Engineer: The site on this bacterial nucleotidyltransferase puts exposed aromatic rings near acidic side chains and arginines. How does one small binder cover the greasy parts while satisfying the charges?

The target sequence is: MSRLTNILAKLRAHEVELRERGVVHVAVFGSVVRSEHRADSDVDLFVDLTPKVADDFFAYAGIAADLEQIVGQEVDVARRDRLRAHVRPSAEAQAVYAF

The starting minibinder, 93 residues long, is: MKKKKSPGSEEADETLEELKANAANYLAKLKERFPGGTREHYSAIFSALTDVQKVNLLRAGRKGYTDITPEEVDDLGRRAEEAYEYVIETYLN

Predicted complex (target, then binder):
């Protein structure tokens, strides 16, 4: 099972819980998707969050912590809507959504 | 100098009053989930959350995914700490 497939399976297994916390979508992008990662590289995730959660420092922090625990590896969580304009199209194009 | 930021959702610009409101909401959820928690337990959780968010924001900025700067993250983290300390002092006995 690839590293990507394993990460997606873990995220999907927690879809109901994550949605209840305000996660609308979560996707893997970056080196893990391109198979350019090292065993110790961080997992790049981007998320779509409900507006209330997205603008809440502590709620967002809790979601990031939960995602790291679910994946079982270090994760870097970015909001899709905060990606720089020239970064977002590439990230979205390569992304593989868990949900 | 300053680049255009998301006008309606500027994490670096979250005010102390907004942070207090958010900390109060989060504390209410923690008390529901962990009703036997002490002041020290809730403080440790908020401290850990603040560290997680700071690291996450710094990494996104360092990787060039977002525009946030280390100075903005530090300022936000200090305001977040002030906010949750106020909330814990105000709403716990």
């Amino acid at each position: 099972m690839s590293r990507l497939t394993n990460i997606l399976a873990k995220l999907r297994a927690h879809e109901v819980e994550l949605r209840e916390r305000g996660v609308v979508h979560v996707a893997v992008f970056g080196s893990v998707v391109r198979s350019e990662h090292r065993a110790d590289s961080d997992v790049d995730l981007f998320v779509d969050l409900t507006p209330k959660v997205a603008d809440d420092f502590f709620a967002y922090a809790g979601i990031a912590a939960d995602l790291e625990q679910i994946v079982g590896q270090e994760v870097d969580v970015a909001r899709r809507d905060r990606l720089r304009a020239h970064v977002r199209p590439s990230a979205e194009a390569q992304a593989v959504y868990a949900f | 100098m300053k680049k255009k930021k998301s006008p309606g959702s500027e994490e670096a610009d979250e005010t102390l009053e907004e942070l207090k409101a958010n900390a109060a909401n989060y504390l209410a959820k923690l008390k529901e989930r962990f009703p036997g928690g002490t002041r020290e337990h809730y403080s440790a959780i908020f401290s850990a959350l603040t560290d997680v968010q700071k690291v996450n924001l710094l990494r996104a900025g360092r990787k060039g995914y977002t525009d946030i700067t280390p100075e903005e993250v530090d300022d936000l983290g200090r305001r977040a700490e002030e906010a949750y300390e106020y909330v814990i002092e105000t709403y716990l006995n």

Analyst: The structures and binding effects discussed here are all computed, and none is measured. At the start, binder helices 2, 3 and 4 surround the target's Phe57 and Phe58. Binder Arg59 and Lys63 pair with target acids, and a binder loop reaches the target's Arg84.

Engineer: The first step is Thr50Ile/Thr66Ile. Binder Thr50 lies against target Phe57, while Thr66, in the loop, touches target Arg82 and makes a backbone hydrogen bond to Arg84. What happens?

Analyst: Computed binding goes up, and this becomes the running best. Both isoleucines keep the packing partners, though the bond to target Arg84 disappears. Binder Glu14 and Leu19 gain contacts with the target's phenylalanines. A greasier side chain plausibly suits target Phe57, but neither edit can be credited alone.

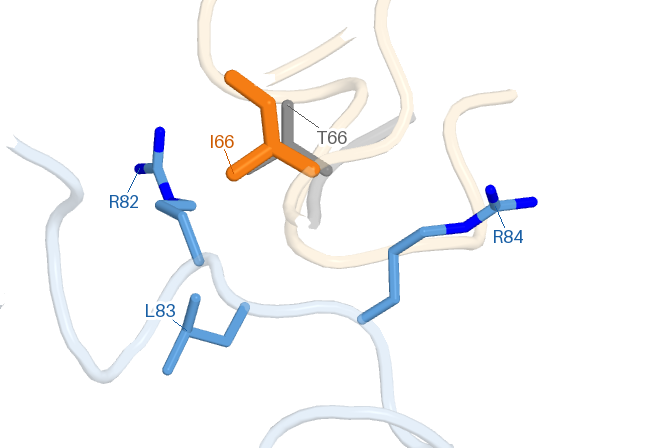
Thr66Ile near target Arg82, Leu83 and Arg84, with the old side chain gray, the new one orange and target residues blue. Only one of the repeated predictions is pictured each time, with dashes for its possible hydrogen bonds; the text counts only contacts that most of the models share.

Engineer: What about Asn56Trp/Lys63Arg? Binder Asn56, in helix 3, hydrogen-bonds to the backbone of target Val77, and Lys63 forms salt bridges with target Asp44 and Asp76.

Analyst: That scores far below the running best. Arginine keeps both bridges, while tryptophan leaves target Val77 for Ala64, Ala65 and the Val75 backbone. The bulky ring is the likelier culprit, although the pairing leaves that unproven.

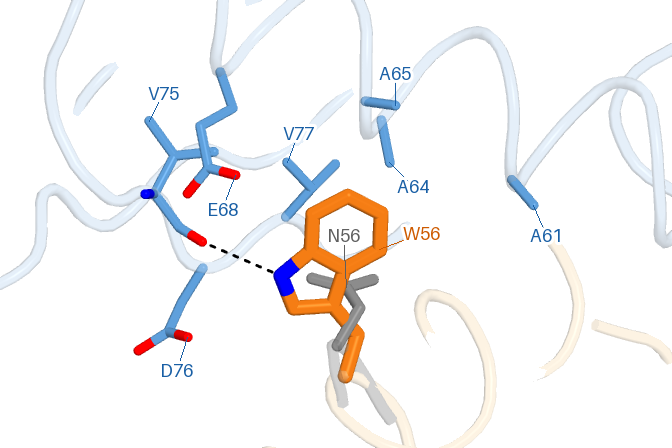
Asn56Trp with target residues including Ala64, Ala65, Val75 and Val77.

Engineer: In Glu10Leu/Ala23Glu, binder Glu10 starts out bridged to target Arg82, and Ala23, in helix 2, rests on target Phe58.

Analyst: The predicted loss is large. Leucine only grazes target Arg82, and the new glutamate sits against Phe58. Removing an ion pair could hurt, as could pressing a charge onto a nonpolar ring.

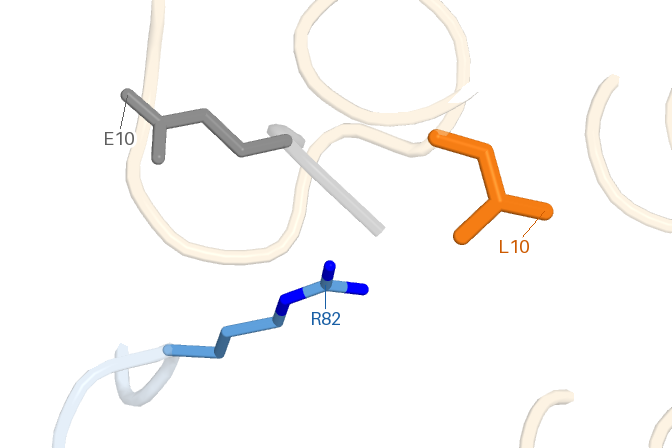
Glu10Leu beside target Arg82, with the old binder overlaid on the new pose.

Engineer: And Phe46Asp alone? Binder Phe46, in helix 3, also packs against target Phe58.

Analyst: Computed binding goes down sharply. Aspartate hardly reaches the ring, and binder Leu19 and Ala80 lose contact with it too. Swapping a large hydrophobe for a short acid probably loosens the whole pocket around target Phe58.

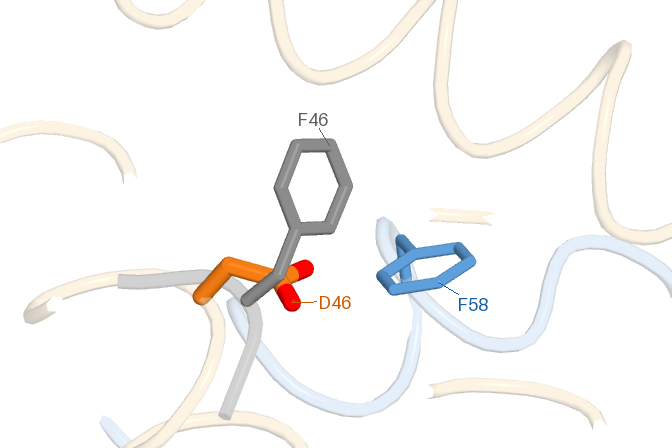
Phe46Asp next to target Phe58.

Engineer: Gly8Gln changes a helix 1 residue that just brushes target Arg82. Does it matter?

Analyst: Predicted binding stays about level, so the edit is not kept. Glutamine finds no lasting partner, which suggests this position lies outside the working interface.

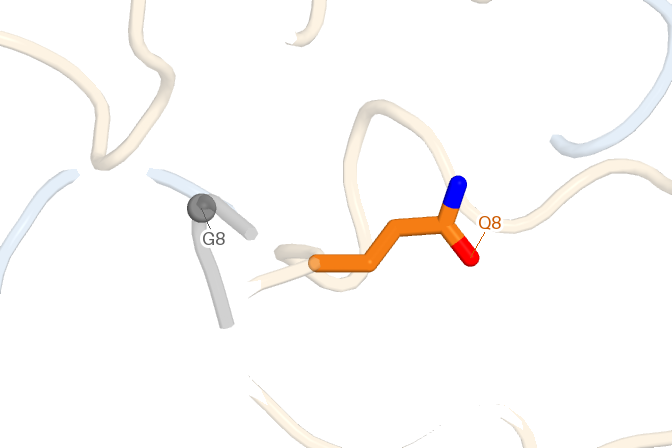
Gly8Gln, with the old binder overlaid on the new pose and no target residue near enough to draw.

Engineer: Next is Tyr65Ser. This binder loop tyrosine packs against target Phe29 and Asp44, hydrogen-bonds to Asp44, and pairs backbones with Arg84.

Analyst: It is predicted to weaken binding greatly. Serine makes none of those interactions and merely skims target Arg82 and Arg84. It has a hydroxyl, but apparently lacks the reach and surface to anchor the loop.

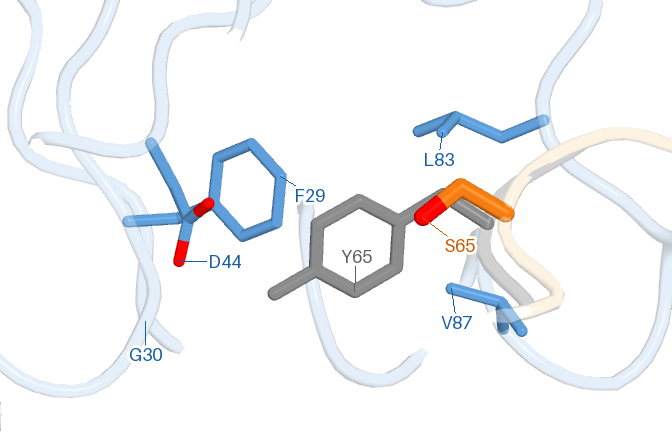
Tyr65Ser with target Phe29, Gly30, Asp44, Leu83 and Val87.

Engineer: How does Glu11Ser/Asp67Lys fare? Binder Glu11 lightly touches target Tyr60, Arg79 and Arg82, and Asp67 lies against target Arg84.

Analyst: It scores about even with the running best, which stands. Serine has no stable contact, and lysine still packs against target Arg84. Since the charge reversal is tolerated, an acid seems unnecessary there.

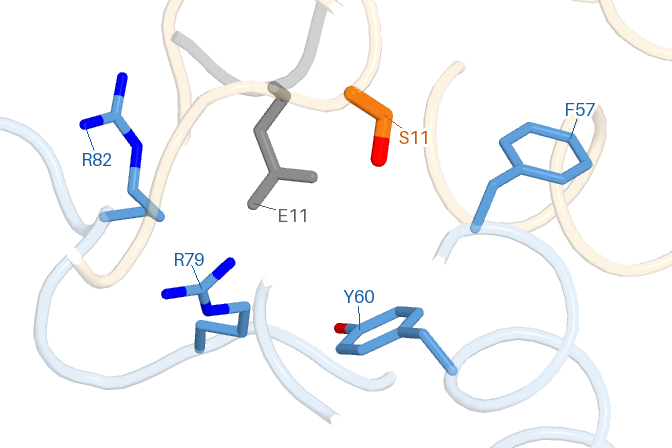
Glu11Ser with target Phe57, Tyr60, Arg79 and Arg82.

Engineer: Gln53Gly removes a helix 3 side chain that contacts target Phe57, Tyr60 and Ala61. What follows?

Analyst: A predicted gain, and a new running best. Glycine scarcely touches those residues, but binder Asn56 now packs against target Tyr60, and binder Glu11 bridges to target Arg79. Glycine usually costs helix stability, so perhaps losing a polar side chain from a crowded nonpolar spot compensates by letting the helix seat better.

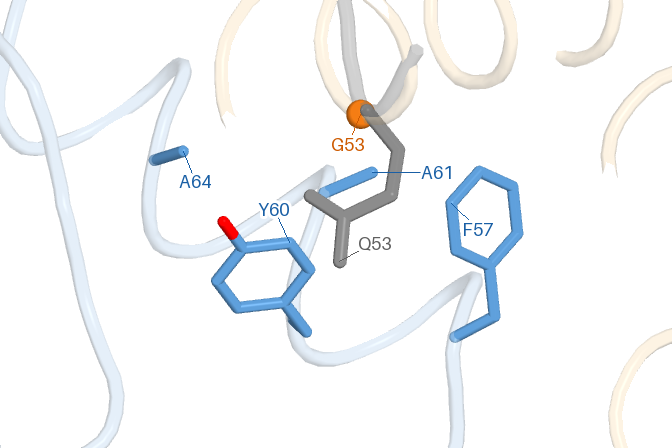
Gln53Gly with target Phe57, Tyr60, Ala61 and Ala64.

Engineer: From there, Ala23His/Phe46Tyr alters two binder residues that both touch target Phe58.

Analyst: Computed binding drops a long way. Both replacements still meet the ring, but binder Glu11 loses its bridges to target Arg79 and Arg82. Added bulk and polarity in the pocket may shift the binder, though either edit could be responsible.

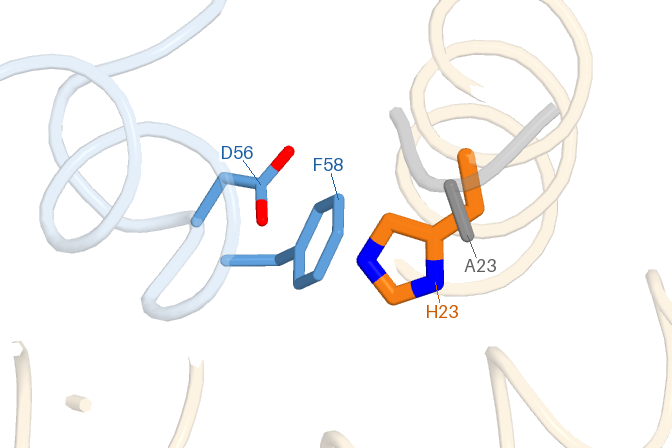
Ala23His near target Asp56 and Phe58, with the old binder overlaid on the new pose.

Engineer: Consider Glu11Arg/Lys29Leu. Binder Glu11 bridges those two target arginines, while binder Lys29 sits near a like charge, target Lys52.

Analyst: There is no clear predicted gain or loss, and the pair is set aside. The new arginine makes only glancing contacts, and leucine has no steady partner. Either those bridges are worth little, or relieving the lysine repulsion offsets their loss.

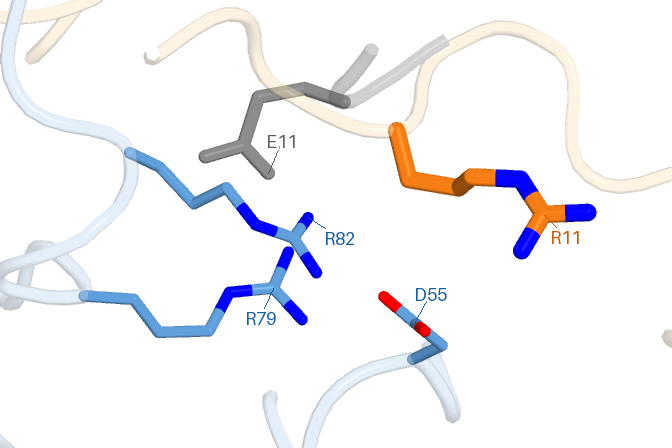
Glu11Arg with target Asp55, Arg79 and Arg82.

Engineer: What of Ala23Tyr/Arg33Trp? Binder Ala23 contacts target Phe58, and binder Arg33 is close to another positive charge, target Arg21.

Analyst: The design scores well below the running best. Tyrosine still touches target Phe58, tryptophan engages nothing consistently, and the binder's Glu11 bridges vanish. Acidic, polar and aromatic replacements of binder Ala23 all accompany large predicted losses. That suggests limited room, although each comes with a second edit.

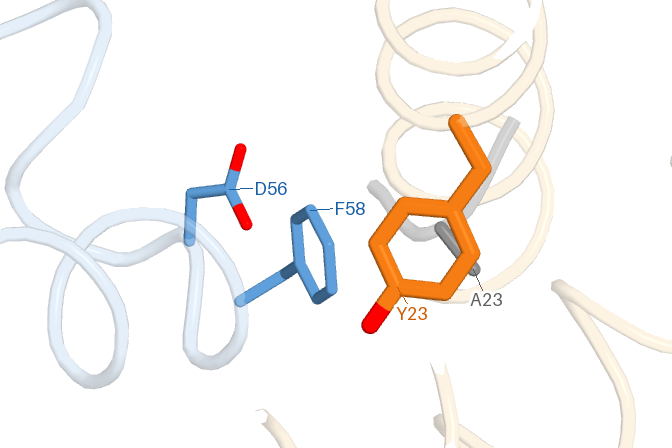
Ala23Tyr beside target Asp56 and Phe58.

Engineer: Then comes Glu10Ser/Asn56Gln. Binder Glu10 now only brushes target Arg82, while Asn56 touches target Tyr60 and bonds to the Val77 backbone.

Analyst: Computed binding is essentially unchanged, so neither edit carries forward. Serine stays marginal. Glutamine bonds to the backbones of both target Val75 and Val77, and adds packing on Ala64. Either amide seems to suit this strand, and extra contacts need not mean stronger predicted binding.

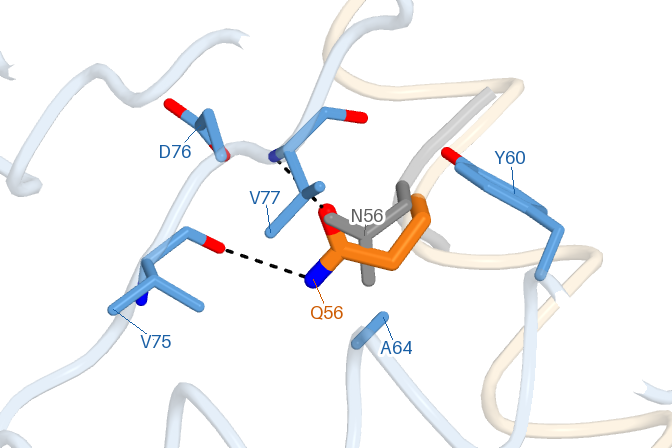
Asn56Gln with target Tyr60, Ala64, Val75, Asp76 and Val77.

Engineer: Tyr65Phe takes just the hydroxyl from the binder ring that packs against target Phe29 and hydrogen-bonds to target Asp44. What is the effect?

Analyst: A large predicted loss. The ring packing and the backbone bond to target Arg84 survive, but the hydrogen bond to Asp44 is gone, as are the binder's Glu11 bridges. A covered carboxylate probably needs that donor. Taken with the serine result, this argues that ring and hydroxyl are needed together.

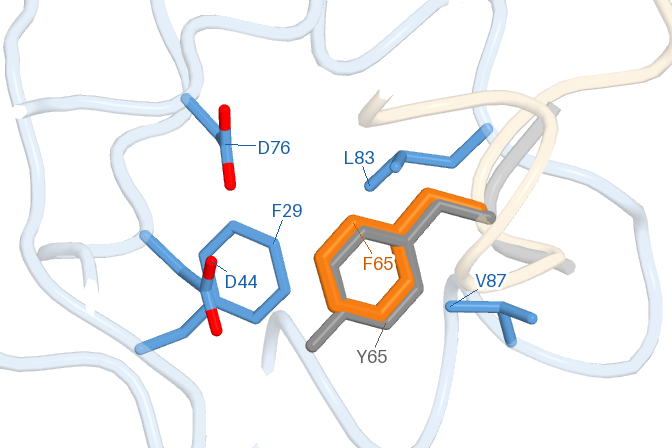
Tyr65Phe with target Phe29, Asp44, Asp76, Leu83 and Val87.

Engineer: And Ala60Leu? Binder Ala60, in helix 3, makes only faint contact with target Asp76.

Analyst: It is predicted to strengthen binding, and becomes the running best. Leucine lies across target Asp76, Val77 and Ala78, likely filling space over the strand that alanine leaves empty.

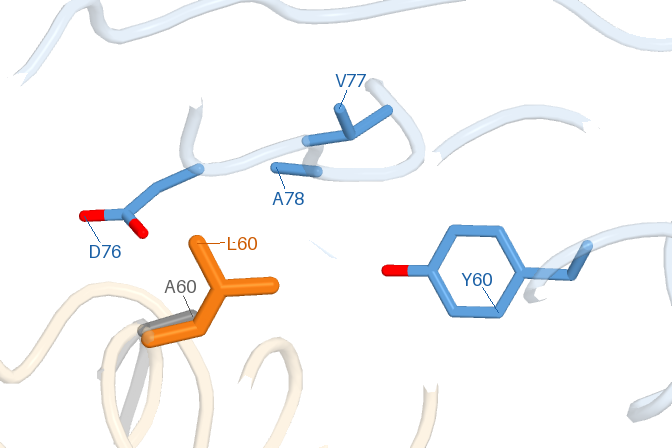
Ala60Leu with target Tyr60, Asp76, Val77 and Ala78.

Engineer: Phe46Met/Leu60Phe changes that leucine on the target strand, along with the binder phenylalanine against target Phe58.

Analyst: This scores below the running best. Methionine keeps the contact with target Phe58, and the new phenylalanine reaches target Phe29 and Asp44 as well. However, binder Tyr65 loses its hydrogen bond to Asp44. The larger ring may crowd that bond out, though methionine could share the blame.

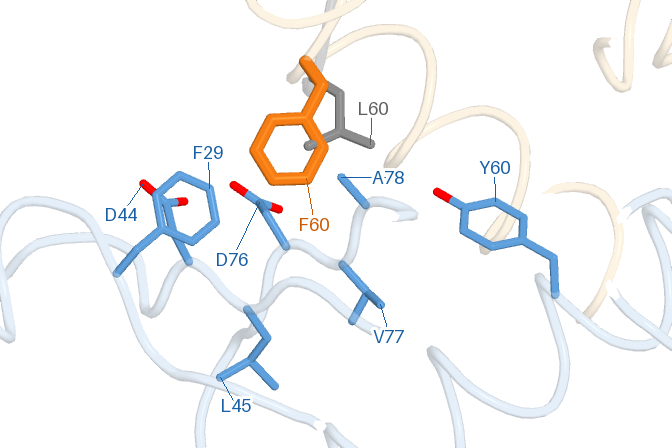
Leu60Phe with target residues including Phe29, Asp44, Asp76, Val77 and Ala78.

Engineer: What about Glu14Lys? Binder Glu14, in a loop, bonds to the backbone of target Phe57 but sits near the like-charged target Asp56.

Analyst: Predicted binding holds about steady, and the edit is dropped. Lysine bonds to the backbone of target Asp55 instead. Removing the repulsion brings no net benefit, perhaps because contacts are traded elsewhere.

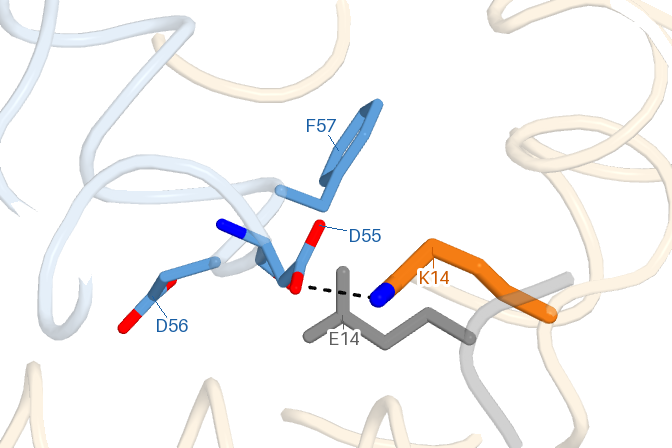
Glu14Lys with target Asp55, Asp56 and Phe57.

Engineer: Which design comes out best overall?

Analyst: The one carrying Thr50Ile/Gln53Gly/Ala60Leu/Thr66Ile. It scores far above the start, and its interface is predicted with confidence.

Its sequence is: MKKKKSPGSEEADETLEELKANAANYLAKLKERFPGGTREHYSAIFSALIDVGKVNLLRLGRKGYIDITPEEVDDLGRRAEEAYEYVIETYLN

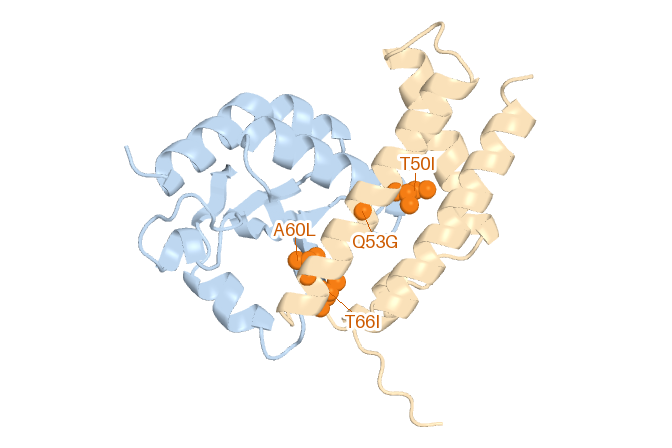
The final complex, with the target pale blue, the binder pale orange and side chains that differ from the start as orange spheres.

Engineer: So what does this target want from a binder?

Analyst: The predictions favor a close nonpolar pocket around the target's Phe57 and Phe58. Binder Phe46 is central, joined by Leu19, Tyr26, Leu49, Ile50, Leu57, Leu76 and Ala80, with alanine probably best left at 23. Glycine is preferred to glutamine at binder position 53.

Along the target's strand, they favor an amide at binder position 56 for backbone hydrogen bonds and a leucine at 60 for packing. Binder Arg59 and Lys63 pair with the target's Glu74, Asp76 and Asp44, though neither is tested alone. Binder position 65 calls for tyrosine, with its ring on target Phe29 and its hydroxyl on target Asp44.

Changing peripheral charges at binder positions 11, 14 and 67 makes little predicted difference. The things to avoid are a charge in the phenylalanine pocket, probably large rings at binder positions 23, 56 and 60, and any edit that breaks the tyrosine's hydrogen bond to target Asp44.